Designing a nanobody against an ester cyclase

The target, an ester cyclase from the Terrabacteria group (possibly one domain of it): MATLDHNKQTVIDFITQAFNDKQPADAVAKYVGPQYIQHDPQSPDGSAAFIQMANGFASQFPQLSIEIKRVIAEGDLVAAHILIHMTPEDRGMAGVEIYRLQDGKIVEHWNVLQPVPETAANANTMF

The starting nanobody, numbered sequentially along its chain: EVQLVESGGGLVQAGGSLRLSCVASGIPWEVLTVAWYRQPPGNERDWVATIYADLEIYADSVKGRFTVSRDNAKNTLYLQMNSLEPEDTATYYCWDILWDIWGQGTLVTVSS

Computed backbone of the complex, before any changes:
Amino acid sequence: MATLDHNKQTVIDFITQAFNDKQPADAVAKYVGPQYIQHDPQSPDGSAAFIQMANGFASQFPQLSIEIKRVIAEGDLVAAHILIHMTPEDRGMAGVEIYRLQDGKIVEHWNVLQPVPETAANANTMF
Amino acid sequence: EVQLVESGGGLVQAGGSLRLSCVASGIPWEVLTVAWYRQPPGNERDWVATIYADLEIYADSVKGRFTVSRDNAKNTLYLQMNSLEPEDTATYYCWDILWDIWGQGTLVTVSS
């Protein structure tokens, strides 16, 4: 029942509400602390920019979904290995979302993203 | 202030090609997530393509015929349109998803 389990659940709930439920402002209000330090070079800093970007993606891709494949946590960091579908039919995008939590709230975010390629050297998938 | 300006539209015969440009100013291009939309005459605006990070995403109706690309040195997004069909006739817009800013549009007419 450690802080790690709570932090993992917080990240799972945040991703689910912000992207799958299409409620990024509510997700920020519940799960994000006084700051949201953004390291994704495609987004401005801060939670207001996150809300605007997430709402924009939901508008453009109303069937966008994120599947969380696994979550690991150590210290104040949580990493989520995810599959993002912009449409139900696309091959999707693999990602690792890393969050730092403080006092049980998200305060910092990093990611790496890679499109799922059409062909691969093995049959194991990226997941 | 962020501005998006489209160009490159015109009249083309079916089977032909056009390349549209979307030039951004007022904010570094690298921080824009830009999509192409089109509005056929008398119809609603339809999504065409998006480029986000290195991911290129296309509507089914244009997949294999249209290609998006960007030139960060020129703050320009391109839409290369090949194998054009009369159904591609529309005003084409670029749009920044993050800032909710639209360009003025460029008209593409594909004659049969």

All structures and binding outcomes here are computed predictions, not measurements.

The first candidate made two binder swaps, Ala53Tyr in CDR2 and Leu98Phe in CDR3. Ala53 had grazed target Gln42, while Leu98 lay against target Pro44 and Met53. The pair was predicted to bind better and became the running best. Tyr53 reached target Gln42 and Leu113, and Phe98 added target Gln42 and Ser43. The larger rings probably covered more surface, though neither was tried alone.

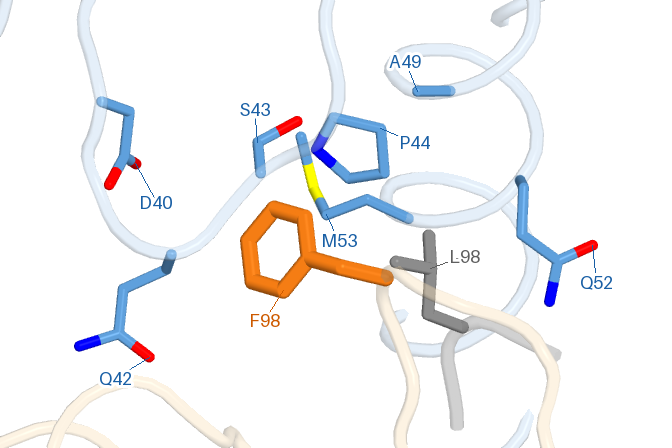
Leu98Phe near target Gln42, Pro44 and Met53, with the old side chain gray, the new one orange and target residues blue. The close-ups each come from a single predicted structure, whose polar contacts are dashed; only those that persist from model to model count as bonds in the text.

Next came Leu32Tyr, Thr50Ile, Ile97Leu and Phe98Tyr. Leu32 had brushed target Gln42, Thr50 hydrogen-bonded to target Gln60, Ile97 lay along the target's Gln52 to Gln60 helix, and Phe98 covered its Gln42 loop. The predicted verdict was a large loss. Tyr32 and Tyr98 rested on that loop, but hydrogen bonds from positions 50 and 97 disappeared, a possible cause.

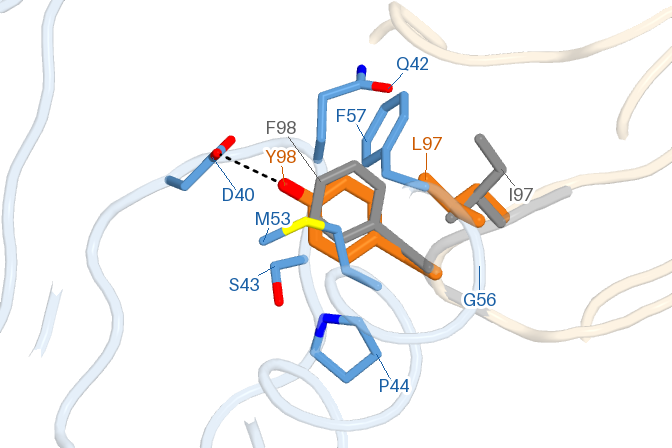
Phe98Tyr and Ile97Leu near target Gln42, Met53 and Phe57.

Ile97Ser replaced a CDR3 side chain touching target Met53, Gly56, Phe57 and Gln60. The modelled grip was looser than before. Serine only grazed target Gln60 and lacked the backbone hydrogen bond to target Gln52. A small polar residue probably left this hydrophobic patch poorly covered.

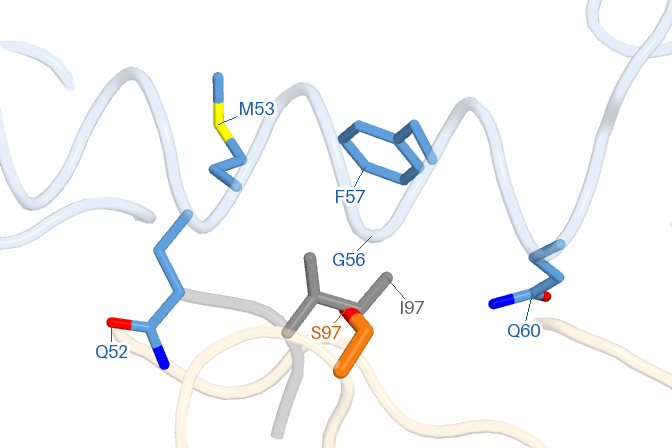
Ile97Ser near target Met53, Gly56 and Phe57.

Ile57Phe, in CDR2, changed a residue resting on target Phe61 and Met86. The predicted interaction gained strength, and the swap was carried forward. The ring kept the same partners, so it presumably fitted the aromatic and sulfur-bearing side chains more fully.

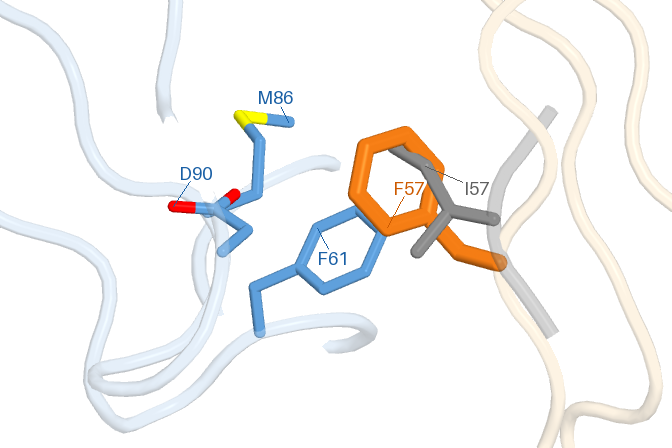
Ile57Phe near target Phe61 and Met86.

Tyr53Trp and Phe98Pro came together. Tyr53 had touched target Met93, Leu113 and Pro115, and Phe98 target Gln42, Ser43, Met53 and Phe57. This binder was expected to bind worse. Trp53 kept its partners while Pro98 hardly reached any, making the missing ring at 98 the likelier cause.

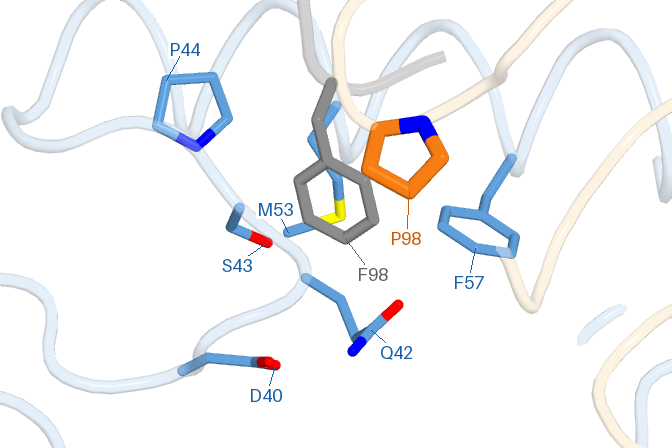
Phe98Pro near target Gln42, Met53 and Phe57.

Val31Leu lengthened a CDR1 residue that skimmed target Gln42. The computed verdict was neutral, and the running best stayed. Leu31 met target Pro41, while binder Ile97 lost its backbone hydrogen bond, changes that may have offset each other.

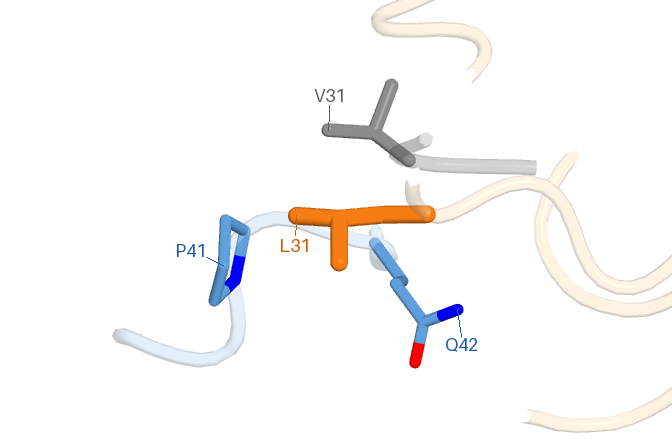
Val31Leu near target Pro41 and Gln42.

Another candidate combined Val31Lys, Thr33Gly, Phe57Lys and Asp100Phe. Val31 had skimmed target Gln42, Thr33 hydrogen-bonded to it, Phe57 covered target Phe61 and Met86, and Asp100 touched target Gln52. Its predicted grip was looser. Lys31 met target Gln42 and Phe100 kept target Gln52, but Gly33 made no lasting contact. Lys57 bonded to the backbone of target Gln60 yet left target Met86. The losses at 33 and 57 plausibly outweighed the additions.

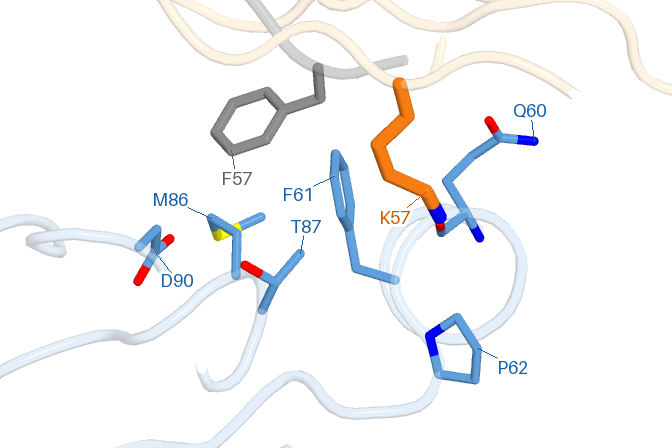
Phe57Lys near target Gln60, Phe61 and Met86.

Leu32Met, Tyr52Trp and Leu55Met followed. Leu32 had brushed target Gln42, Tyr52 touched target Phe57, Met86 and Met93, and Leu55 touched target Met93 and Pro115. The modelled interaction strengthened, and all three swaps entered the running best. Trp52 added target Ile84 and Leu113, Met55 added target Gly92, and Met32 made no stable contact. Broader hydrophobic coverage by CDR2 was the likely benefit.

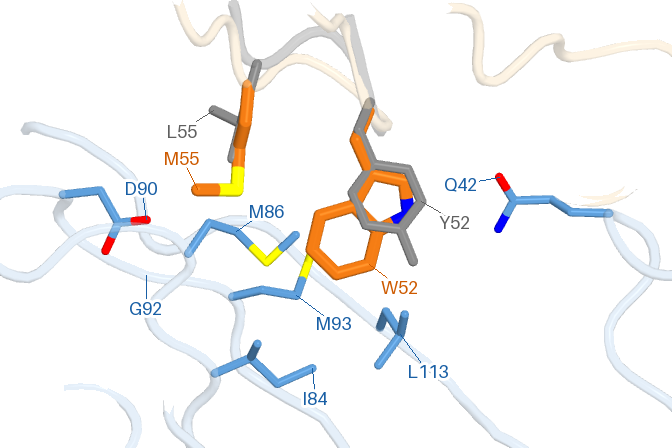
Tyr52Trp and Leu55Met near target Ile84, Met86, Gly92 and Met93.

Thr33Ile, Thr50Ala and Tyr53His changed three hydrogen-bonding residues. Thr33 and Tyr53 had bonded to target Gln42, and Thr50 to target Gln60. Binding was predicted to be far worse. Ile33 met target Phe57, Ala50 scarcely reached the target, and His53 bonded to target Asp40 but left target Met93. The new bond apparently could not replace those to the glutamines.

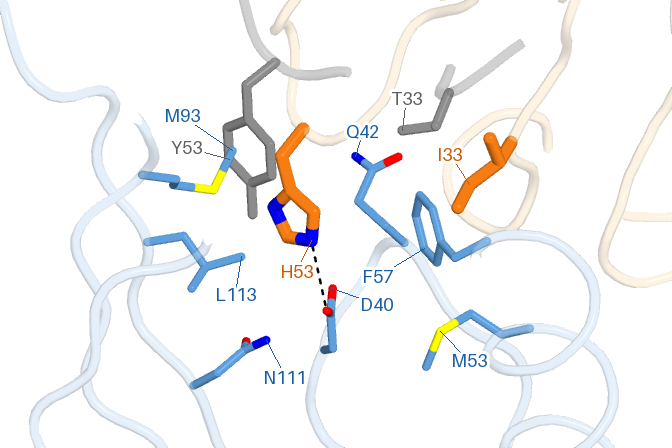
Tyr53His and Thr33Ile near target Asp40, Gln42 and Phe57.

Ile97Phe and Phe98His altered CDR3, where Ile97 had touched target Gly56 and Phe57, and Phe98 spanned target Gln42, Ser43, Met53 and Phe57. The computed result was a loss. Phe97 added target Gln60, and His98 bonded to the backbone of target Gln42 but left target Phe57, while binder Trp99 lost its own bond to that backbone. This mixed exchange did not clearly explain the outcome.

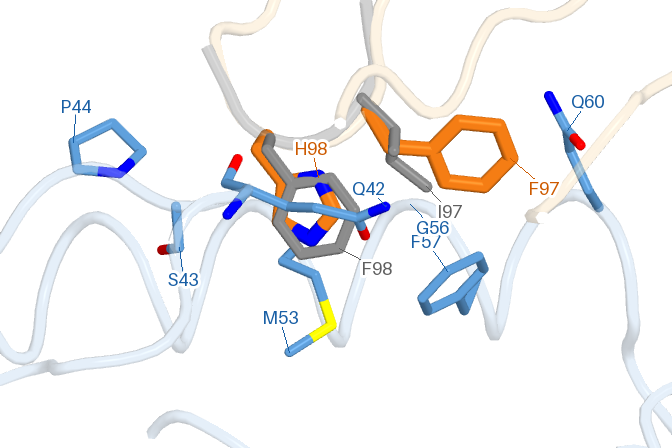
Phe98His and Ile97Phe near target Gln42, Met53 and Phe57.

Phe57Ser replaced the binder ring lying against target Phe61, Met86 and Asp90. The predicted hold loosened. Serine kept only target Phe61, suggesting that this position needed enough hydrophobic bulk to reach target Met86.

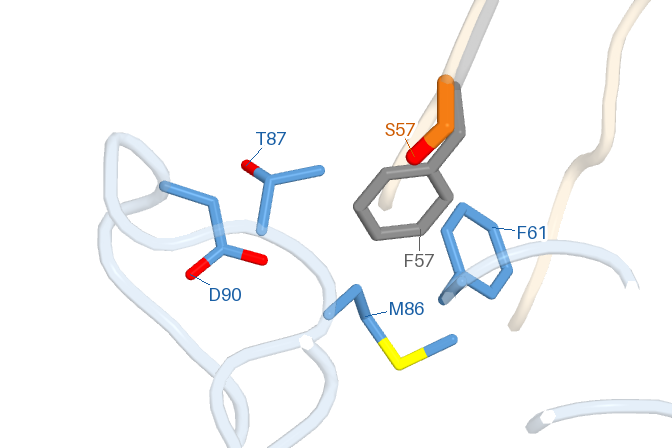
Phe57Ser near target Phe61, Met86 and Asp90.

Trp52Gln, Trp95Asp and Phe98Gln exchanged aromatics for polar residues. Trp52 had covered the hydrophobic patch around target Met86 and Met93, Trp95 touched target Gly56, and Phe98 lay between target Gln42 and Met53. The modelled interaction lost much strength against the running best. Binder Gln52 kept only target Met93 and Asp95 had no stable partner, although Gln98 retained most contacts. Lost nonpolar burial was the probable cost.

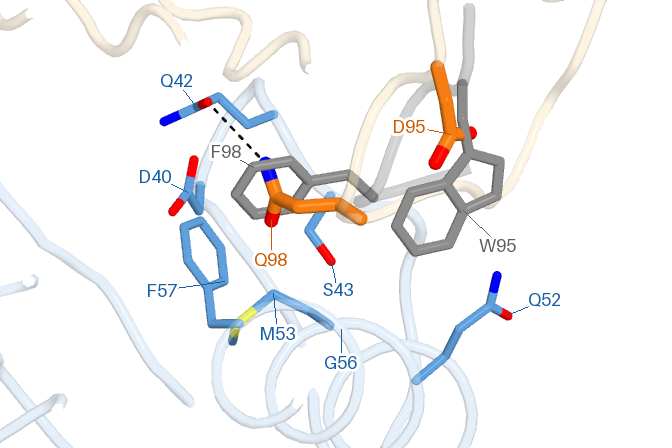
Phe98Gln and Trp95Asp near target Gln42, Met53 and Gly56.

Thr50Glu, Phe57Val and Asp100Glu were tried together. Thr50 had bonded to target Gln60, Phe57 touched target Phe61, Met86 and Asp90, and Asp100 touched target Gln52. Far worse binding was expected. Glu100 gained a hydrogen bond to target Gln52, but Glu50 and Val57 held only target Phe61. The lost bond at 50 and the smaller residue at 57 may both have mattered.

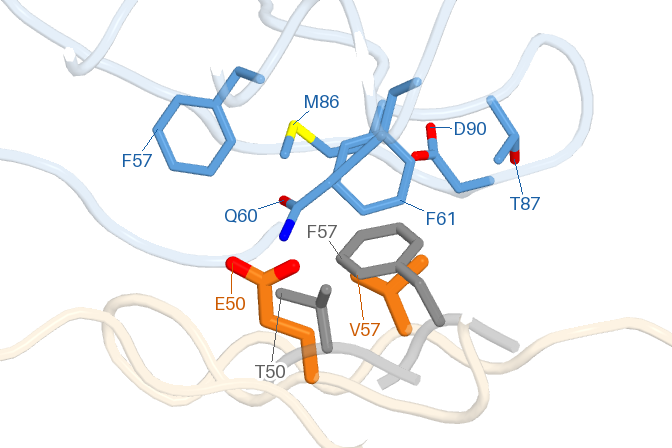
Phe57Val and Thr50Glu near target Gln60, Phe61 and Met86.

The next candidate carried Thr50Val, Trp95Met, Phe98Tyr and Trp99Phe. Thr50 had bonded to target Gln60 and Trp99 to the backbone of target Gln42, while Trp95 touched target Gly56 and Phe98 the Gln42 loop. The predicted verdict was a heavy loss. Both bonds vanished, Met95 lost steady contact, and Tyr98 left target Ser43. Valine resembles threonine without its hydroxyl, hinting that this group mattered, though the other swaps clouded the comparison.

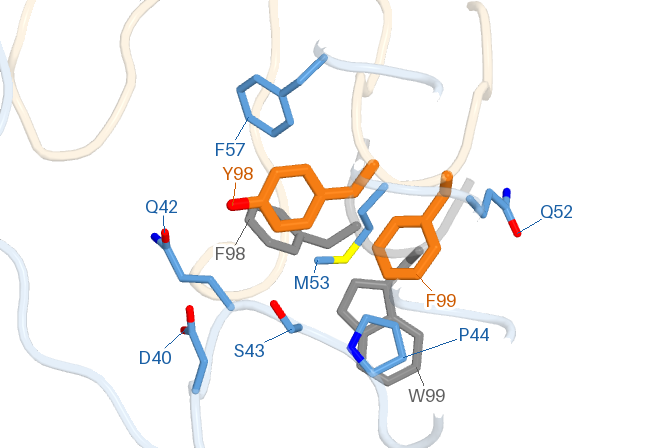
Phe98Tyr and Trp99Phe near target Gln42, Ser43 and Pro44.

Trp52Leu, Met55Tyr and Trp99Tyr came next. Trp52 had spanned target Phe57, Ile84, Met86, Met93 and Leu113, Met55 touched target Gly92, Met93 and Pro115, and Trp99 bonded to target Gln42. The modelled grip was much looser. Tyr55 gained hydrogen bonds to the backbone of target Gly92 and Val116, but Leu52 kept only target Phe57 and Met86, and Tyr99 lacked tryptophan's bond. Leucine was probably too small for its patch.

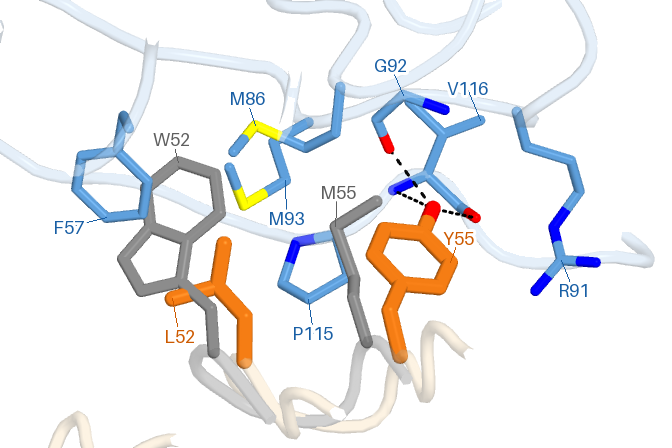
Met55Tyr and Trp52Leu near target Met86, Gly92, Met93 and Val116.

Val31Leu was revisited in the newer running best, where Val31 still skimmed target Gln42. The predicted interaction kept about the same strength, and the swap was not retained. Leu31 again met target Pro41, while binder Trp99 lost its bond to target Gln42, suggesting that this bond alone was not decisive.

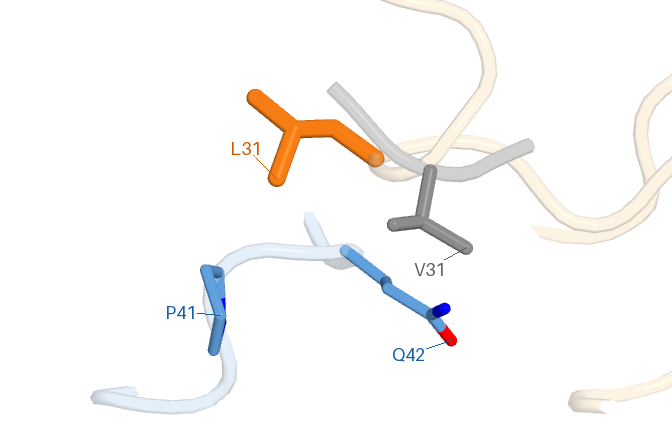
Val31Leu near target Pro41 and Gln42.

Pro28Lys, Trp29Val and Val31Leu in CDR1 were combined with Trp99Arg. Pro28 had no stable contact, Trp29 and Val31 grazed target Pro41 and Gln42 respectively, and Trp99 lay on target Pro44 and bonded to the Gln42 backbone. The binder was predicted to bind better and became the running best. Arg99, also a hydrogen-bond donor, preserved both interactions, while the three CDR1 residues made little or no contact. The contacts did not explain the gain.

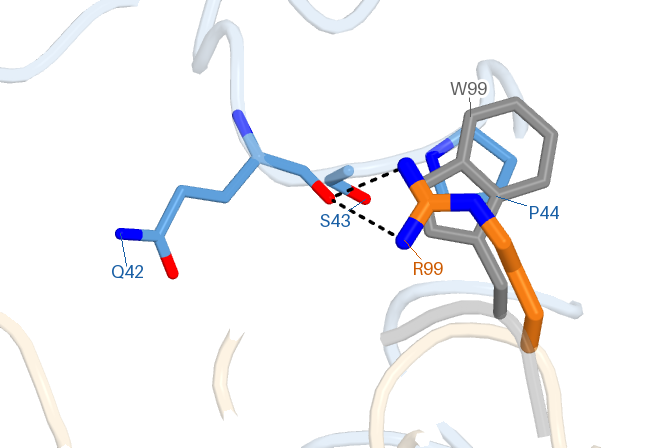
Trp99Arg near target Gln42, Ser43 and Pro44.

That candidate was the overall best, with a confidently modelled interface and far better predicted binding than the start: EVQLVESGGGLVQAGGSLRLSCVASGIKVELMTVAWYRQPPGNERDWVATIWYDMEFYADSVKGRFTVSRDNAKNTLYLQMNSLEPEDTATYYCWDIFRDIWGQGTLVTVSS

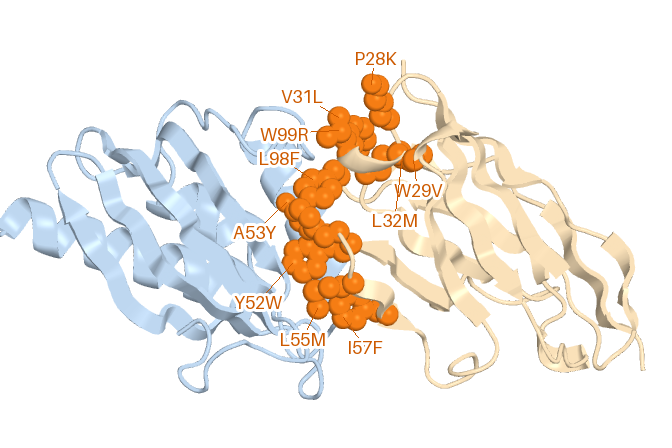
The final complex, with the target pale blue, the binder pale orange and side chains that differ from the start as orange spheres.

The predictions favored large hydrophobic CDR2 side chains over the target's Phe57, Phe61, Ile84, Met86, Met93, Leu113 and Pro115. In the binder, that meant Trp52, Tyr53, Met55 and Phe57, with only the last supported by single swaps. In CDR3 they favored Ile97 against target Gly56 and Phe57, and Phe98 between the target's Gln42 loop and Met53. Binder Trp95 rested on target Gly56, and framework Trp47 on target Gln60 and Phe61.

The favored polar contacts were hydrogen bonds from binder Thr50 to target Gln60, from Thr33 to target Gln42, and from a donor such as Arg99 to that residue's backbone. Every candidate that replaced Thr50 fared far worse, though always alongside other swaps. Binder position 31 accepted valine or leucine. The predictions argued against small or polar residues at binder positions 52, 57, 97 and 98, and against giving up hydrophobic coverage for an extra hydrogen bond.